# Nanobody mutations at the surface of a MarR family protein

Target, a bacterial MarR family protein: MSGRFRYRRVYDDASSADEARVLVDRVWPRGVRKEELDLTEWLREVAPSTELRQWYSHQPEKFAEFRRRYRAQLRAPDRRRAVEHLDELARRGDVVLLTATRDADHSQAAVLAEWLNERQP

Starting nanobody, numbered sequentially: EVQLVESGGGVVQPGGSLRLSCAASGFTFRIYVMNWYRQAAGIERELIASITLRGRALYVDSVKGRFTISRDNSENTMYLQMNSLRAEDTGLYYCAARELPGSIEDTYWGQGTLVTVSS

Backbone model:
Amino acid sequence: MSGRFRYRRVYDDASSADEARVLVDRVWPRGVRKEELDLTEWLREVAPSTELRQWYSHQPEKFAEFRRRYRAQLRAPDRRRAVEHLDELARRGDVVLLTATRDADHSQAAVLAEWLNERQP
Amino acid sequence: EVQLVESGGGVVQPGGSLRLSCAASGFTFRIYVMNWYRQAAGIERELIASITLRGRALYVDSVKGRFTISRDNSENTMYLQMNSLRAEDTGLYYCAARELPGSIEDTYWGQGTLVTVSS
């Protein structure tokens, strides 16, 4: 299987030529034009629910519980199409998951990348 | 009303070339990611090439080096240059557009143009 999921901040991005670029924030990054991100997809459907995002509020001490709750959301039927689409993109090459979150290592993008990679052989 | 109209399909010998076009109207072309899909008989549609707003191209391995996707935002048109065609490239070729921001369910589709590679 070719392709693996990585994550990066939209603001720190040094583009690699052959990867799919998927924004996984529910809300568009402030101050960024659509052309500047050079996205393959904006896949809002895979983002944490608004309630979970607001509860987390990027508080690192809550990350373990955020991760647990978000992984549960990813298994729900309403996420299935978005998850299958990400798997399809990964069959064609590497996928970078992009987020505006300042601390990307404690973001939904990090959790999503980890979860998607666990599901692949 | 959104329209995507493919053209340029036809019958060609193995090793030949074709250039497909997708003319778009009814939406702001420059903010859409554009895709080419291919459907062979009895098989689900396959995404074979994508081009982003800034022209980053992605291809499946089976067409890399032979096919080139491009876009002309001033003409609202996407292209697929197909070189070194093979029998397995035979199929119906679809243009698809997806808005940013947007849902994966909000893909616009063309009607398809047939490519037959036959000796």
């Amino acid at each position: 299987m070719s392709g693996r999921f990585r994550y990066r901040r939209v603001y720190d991005d040094a583009s690699s030529a052959d990867e799919a670029r998927v924004l996984v924030d529910r809300v568009w990054p402030r101050g960024v034009r659509k052309e500047e991100l050079d996205l393959t997809e904006w896949l809002r459907e895979v983002a944490p629910s608004t309630e979970l995002r607001q509860w987390y509020s990027h508080q690192p001490e809550k990350f373990a519980e955020f991760r647990r709750r978000y992984r549960a959301q990813l298994r729900a039927p309403d996420r299935r199409r978005a998850v299958e689409h990400l798997d399809e993109l990964a069959r064609r090459g590497d996928v970078v998951l992009l987020t505006a979150t300042r601390d990307a290592d404690h973001s939904q993008a990090a959790v999503l990348a980890e979860w998607l990679n666990e599901r692949q052989p | 009303e959104v329209q995507l109209v493919e053209s340029g399909g036809g019958v060609v010998q193995p090793g030949g070339s074709l250039r497909l076009s997708c003319a778009a109207s009814g939406f702001t072309f420059r903010i859409y990611v554009m895709n080419w899909y291919r459907q062979a008989a009895g098989i689900e549609r396959e995404l074979i090439a994508s081009i982003t707003l800034r022209g980053r191209a992605l291809y499946v391995d089976s067409v890399k080096g032979r096919f080139t996707i491009s876009r002309d935002n001033s003409e609202n048109t996407m292209y697929l240059q197909m070189n070194s065609l093979r029998a397995e490239d035979t199929g119906l070729y679809y243009c698809a557009a997806r808005e940013l921001p947007g849902s994966i369910e909000d893909t616009y589709w063309g009607q398809g143009t047939l490519v037959t590679v036959s000796s």

All structures and outcomes here are a model's predictions and have not been verified by measurement.

## CDR3 near target R81

Q: Binder E105 lies against target R81 and forms a salt bridge with it. Would you estimate that E105Q improves, impairs or maintains predicted binding?

A: It likely impairs predicted binding, so the starting design remains the baseline. The mutant has no reliable pose. Glutamine keeps the shape but removes the charge, suggesting that the charge matters.

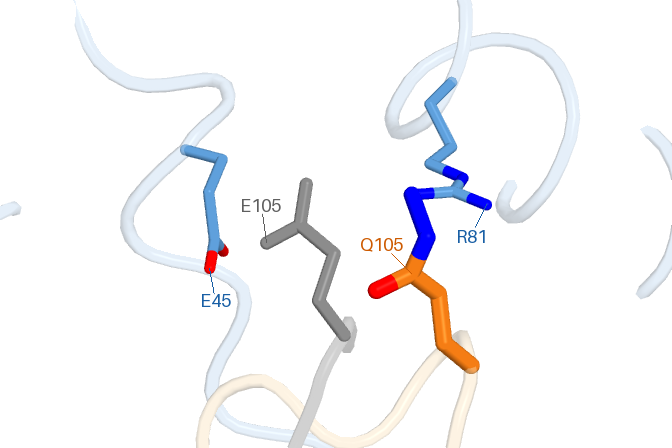
E105Q beside target E45 and R81, with the old side chain gray, the new one orange and target residues blue. In every panel, a dashed line is a polar contact in that particular model; the text counts only contacts that most of the models share.

Q: Binder I104 touches target L43, R81 and H85, and its backbone hydrogen-bonds to target E45. Is I104D good or bad for modelled binding?

A: Neither, by prediction, and the baseline stays. D104 forms a salt bridge with target R81, while binder E105 loses that partner and binder S103 loses its hydrogen bond to target E45. Gains and losses may cancel.

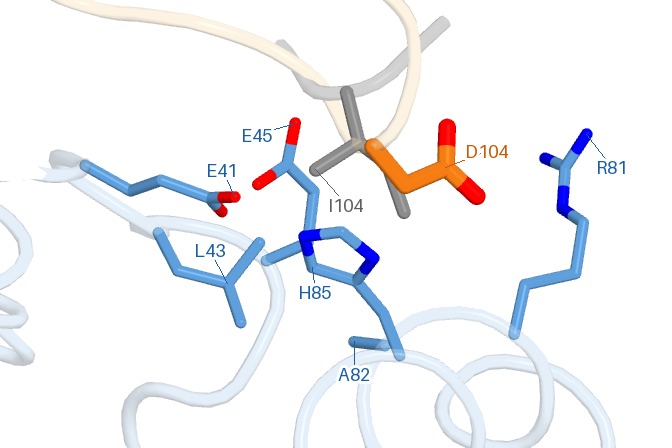
I104D among target L43, E45, R81 and H85.

## The loops around target D38 and L39

Q: Binder T52 hydrogen-bonds to target D38 and touches L39, while binder P101 rests on target K34 and W42. Does T52H with P101F leave computed affinity intact?

A: No, predicted affinity drops, and the binding geometry is uncertain. Either larger ring could crowd the interface, but their effects cannot be separated.

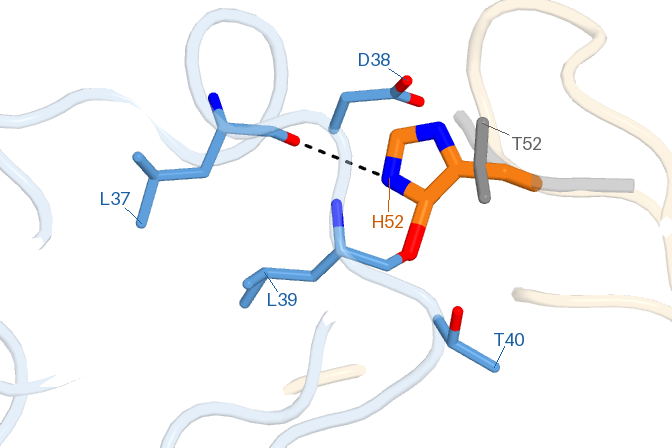
T52H near target D38, L39 and T40.

Q: In CDR3, binder L100 contacts target L39, E41 and W42, with a backbone hydrogen bond to target K34. Is L100Y expected to improve, impair or maintain binding?

A: It is predicted to maintain binding and is not carried forward. Tyrosine touches target K34 and L39 and hydrogen-bonds to the K34 backbone, perhaps offsetting contacts lost here and at binder L53, R54 and I104.

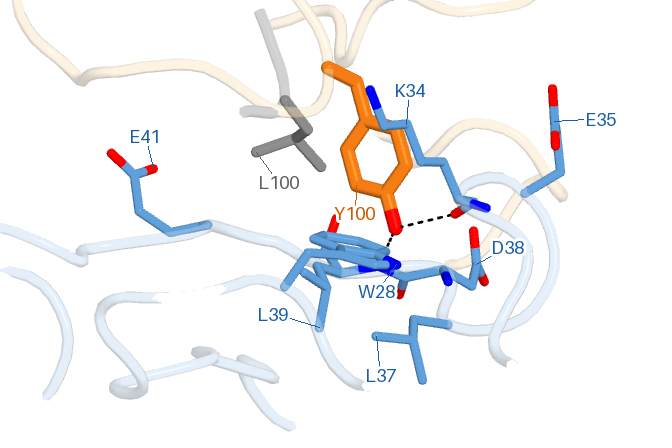
L100Y among target W28, K34, L39 and E41.

Q: Binder R56 forms a salt bridge with target D38, hydrogen-bonds to the backbone of target S16 and A17, and lies against the like-charged target R21. Binder A57 grazes target A17. Is R56I with A57D good or bad?

A: Bad for predicted binding, so the baseline stands. No dependable pose emerges. Isoleucine cannot supply arginine's polar bonds, and aspartate adds negative charge near an acidic stretch, so either could contribute.

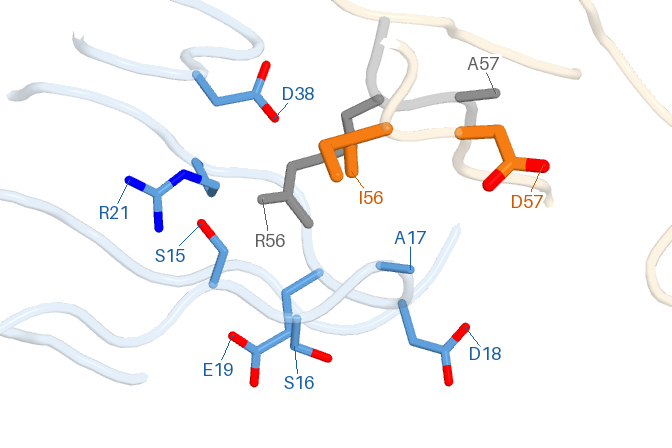
R56I and A57D near target S16, A17, R21 and D38.

Q: In CDR2, binder R54 leans on target E35 and D38. Does R54V leave modelled affinity intact?

A: Predicted affinity actually increases, and this mutant becomes the baseline. Valine touches the same residues. Binder R56 gains hydrogen bonds to the backbone of target E19 and D38, and binder I104 reaches target A82, though binder L53 leaves target K34. Arginine formed no salt bridge here, so a compact side chain may provide the same packing while letting the loop settle.

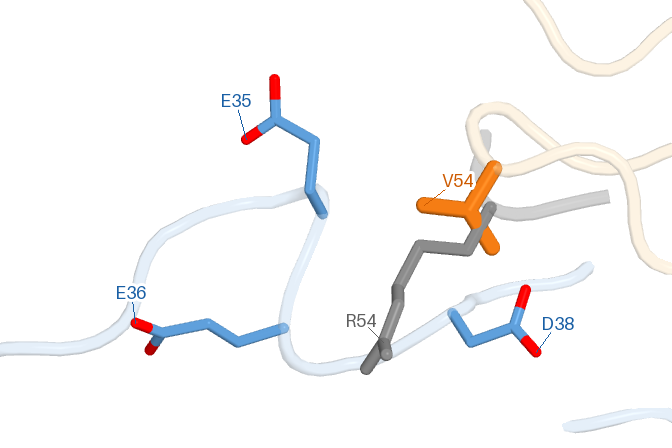
R54V beside target E35, E36 and D38.

Q: In this baseline, binder L100 sits against target L39 and E41. What is your estimate for L100W: is predicted binding improved, impaired or maintained?

A: It is expected to be greatly impaired. The model cannot place the mutant with confidence. Tryptophan's double ring may be too bulky for a site that accepted tyrosine in the earlier baseline.

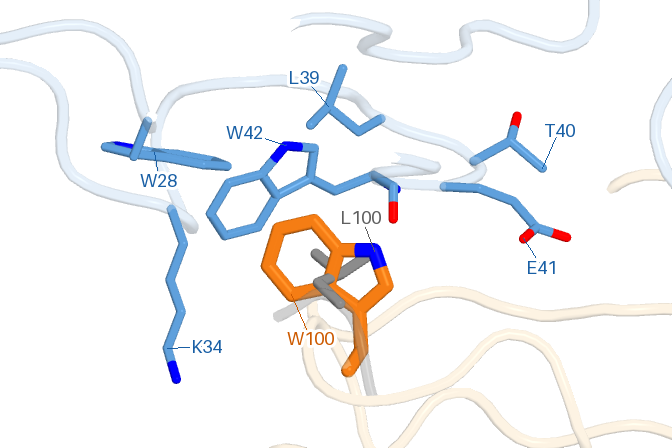
L100W among target W28, L39, E41 and W42.

Q: Is L100H, replacing the same leucine against target L39 and E41, good or bad for computed binding?

A: Very bad, the model predicts, and leucine stays. The new contacts are uncertain. Histidine is smaller than tyrosine, so its polar ring is a likelier problem than its bulk.

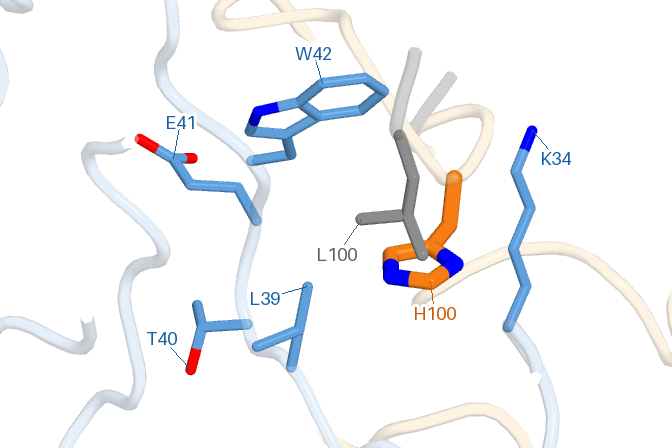
L100H near target L39, E41 and W42.

## CDR2 near target R92, and the CDR3 contacts

Q: Binder Y59 only brushes target R92. Binder I104 contacts target L43, R81, A82 and H85, and bonds to E45 through its backbone. Does predicted affinity survive Y59D with I104N intact?

A: No, computed affinity drops, and the pair is set aside. With no trustworthy pose, the cause is unclear, although both mutations give up substantial nonpolar surface.

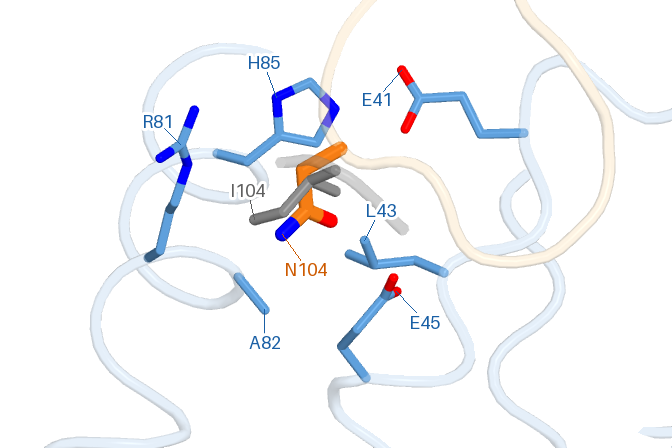
I104N among target L43, R81, A82 and H85.

Q: Binder L58 nestles against target D18, E19, A20 and R92. Would L58G improve, impair or maintain modelled binding?

A: It is predicted to impair binding severely, leaving no well-defined complex. Glycine removes a side chain that spans two target segments and may also loosen CDR2.

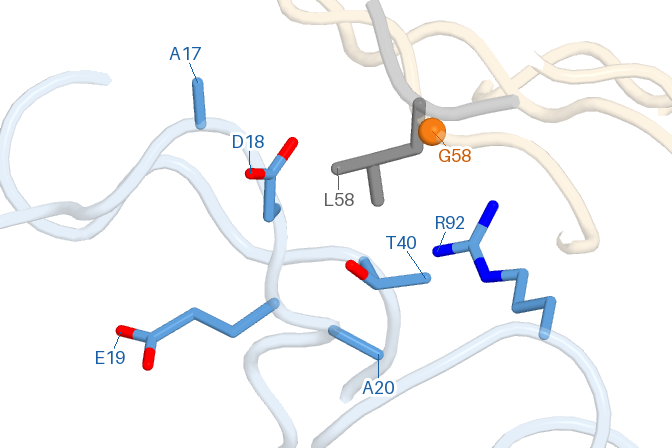
L58G near target D18, E19, A20 and R92.

Q: Binder L100 touches target L39 and E41, and binder E105 touches target R81. Good or bad for expected binding: L100N with E105S?

A: Predicted to be very bad. The mutant's placement is unresolved. It loses both a hydrophobic side chain and a negative charge, and neither loss can be singled out.

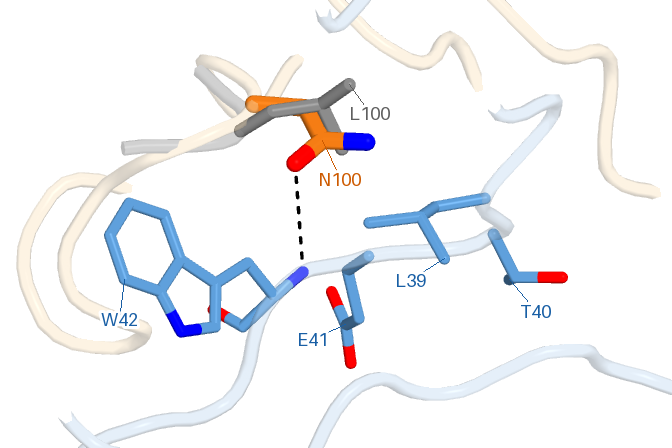
L100N beside target L39, E41 and W42.

Q: Binder S50 hydrogen-bonds to target R92. Does S50E leave computed affinity intact?

A: No, predicted affinity drops sharply. A salt bridge with target R92 might seem plausible, but no convincing pose supports one. Glutamate may be too long, or too costly to bury, where serine fits.

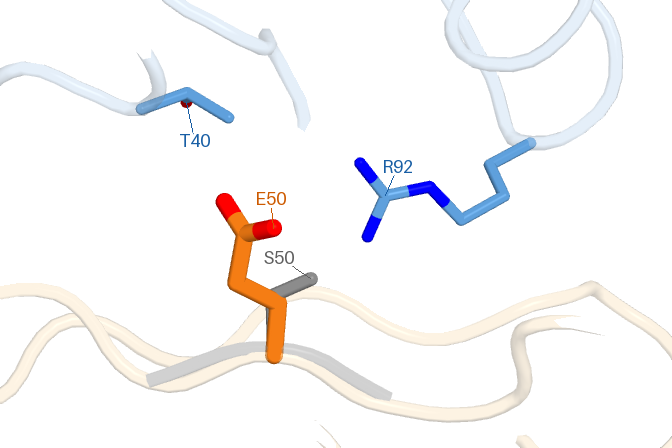
S50E near target T40 and R92.

Q: Binder S50 bonds to target R92, and binder R98 forms a salt bridge with target E41. Does S50Y with R98K improve, impair or maintain predicted binding?

A: It is expected to impair binding greatly, and the new contacts cannot be read reliably. Tyrosine may overfill the serine's space, or lysine may fail to reproduce arginine's bonding geometry.

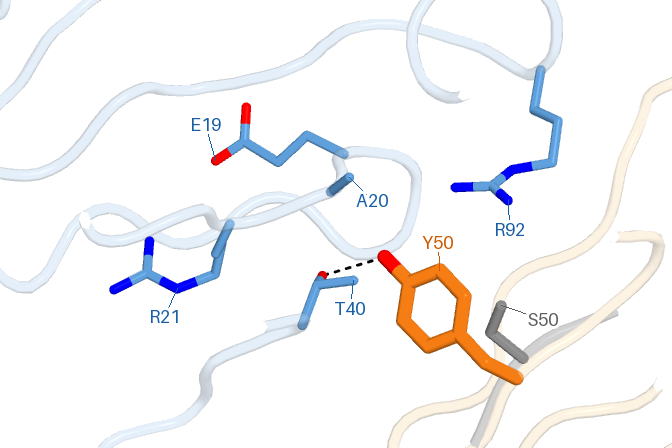
S50Y among target A20, T40 and R92.

Q: Return to binder L58, against target D18, E19, A20 and R92. Is L58T good or bad?

A: Very bad for expected binding, so the R54V mutant remains the baseline. The pose is again uncertain. Taken with the glycine result, this suggests that the site needs leucine's reach and nonpolar bulk.

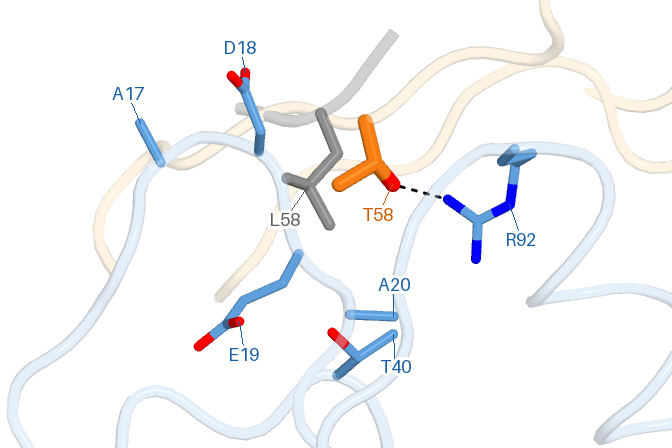
L58T near target D18, E19, A20 and R92.

## Around target E41 and W42

Q: In CDR3, binder P101 rests on target W42. Does P101Q leave predicted affinity intact?

A: Modelled affinity actually rises, and P101Q joins the baseline. Glutamine touches target K34 and W42, and its backbone hydrogen-bonds to target R44. Binder Y37 gains a hydrogen bond to target E88, while binder L47 and S50 lose their contacts with target R92. Proline restricts the backbone and lacks an amide hydrogen, so removing it may help the loop fit.

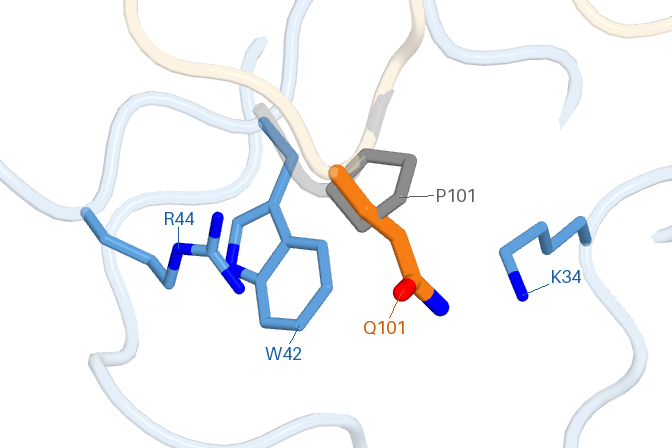
P101Q beside target K34, W42 and R44.

Q: In CDR1, binder V33 scarcely reaches target L39 and T40, while in CDR3, binder Q101 contacts target K34, W42 and R44. Would V33I with Q101G improve, impair or maintain modelled binding?

A: Predicted binding improves greatly, and both mutations are kept. I33 presses against target E41, G101 only skims target W42 and R44, and binder S50 regains its hydrogen bond to target R92. Isoleucine may fill a gap while glycine relaxes CDR3, but neither is tested alone.

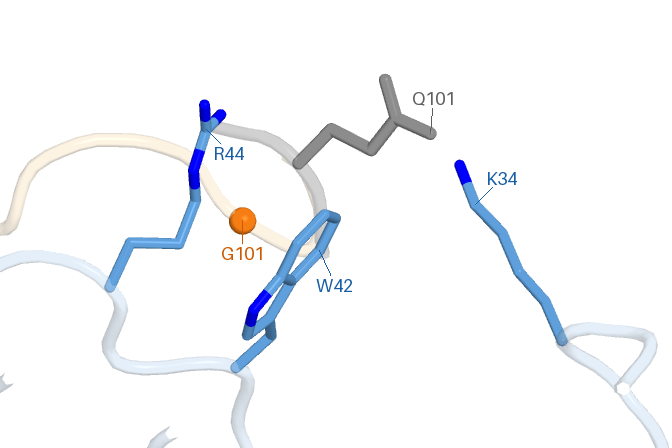
Q101G beside target K34, W42 and R44.

## What the target favors

The best design carries V33I, R54V and P101G. It is predicted to bind far better than the start, with a confidently modelled interface.

Its sequence: EVQLVESGGGVVQPGGSLRLSCAASGFTFRIYIMNWYRQAAGIERELIASITLVGRALYVDSVKGRFTISRDNSENTMYLQMNSLRAEDTGLYYCAARELGGSIEDTYWGQGTLVTVSS

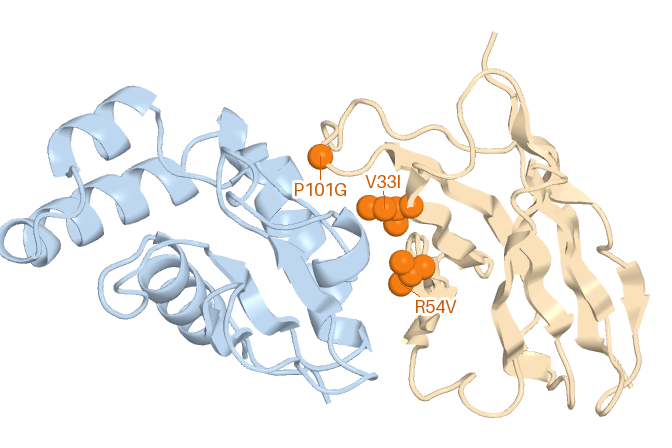
The final complex, with the target pale blue, the binder pale orange and side chains that differ from the start as orange spheres.

The predictions favor a binder that pairs charges at specific sites: R56 with target D38, R98 with target E41, and E105 with target R81. Small hydroxyl side chains add hydrogen bonds, from binder S50, T52 and S103 to target R92, D38 and E45 respectively. In the binder's framework, Y37, L47 and V60 cover target E88 and R92.

For packing, the predictions favor leucine at binder positions 58 and 100, compact valine at 54, and isoleucine at 33 together with glycine at 101. Binder I104 lies against target L43, R81 and H85. Aspartate there and tyrosine at 100 are each tolerated in the starting design, without a gain.

The predictions argue against shortening binder L58, placing tryptophan or histidine at 100, putting glutamate at 50, or neutralizing E105. A nearby opposite charge is not enough reason to use a charged residue: valine is favored over arginine beside target E35 and D38, and serine over glutamate beside target R92.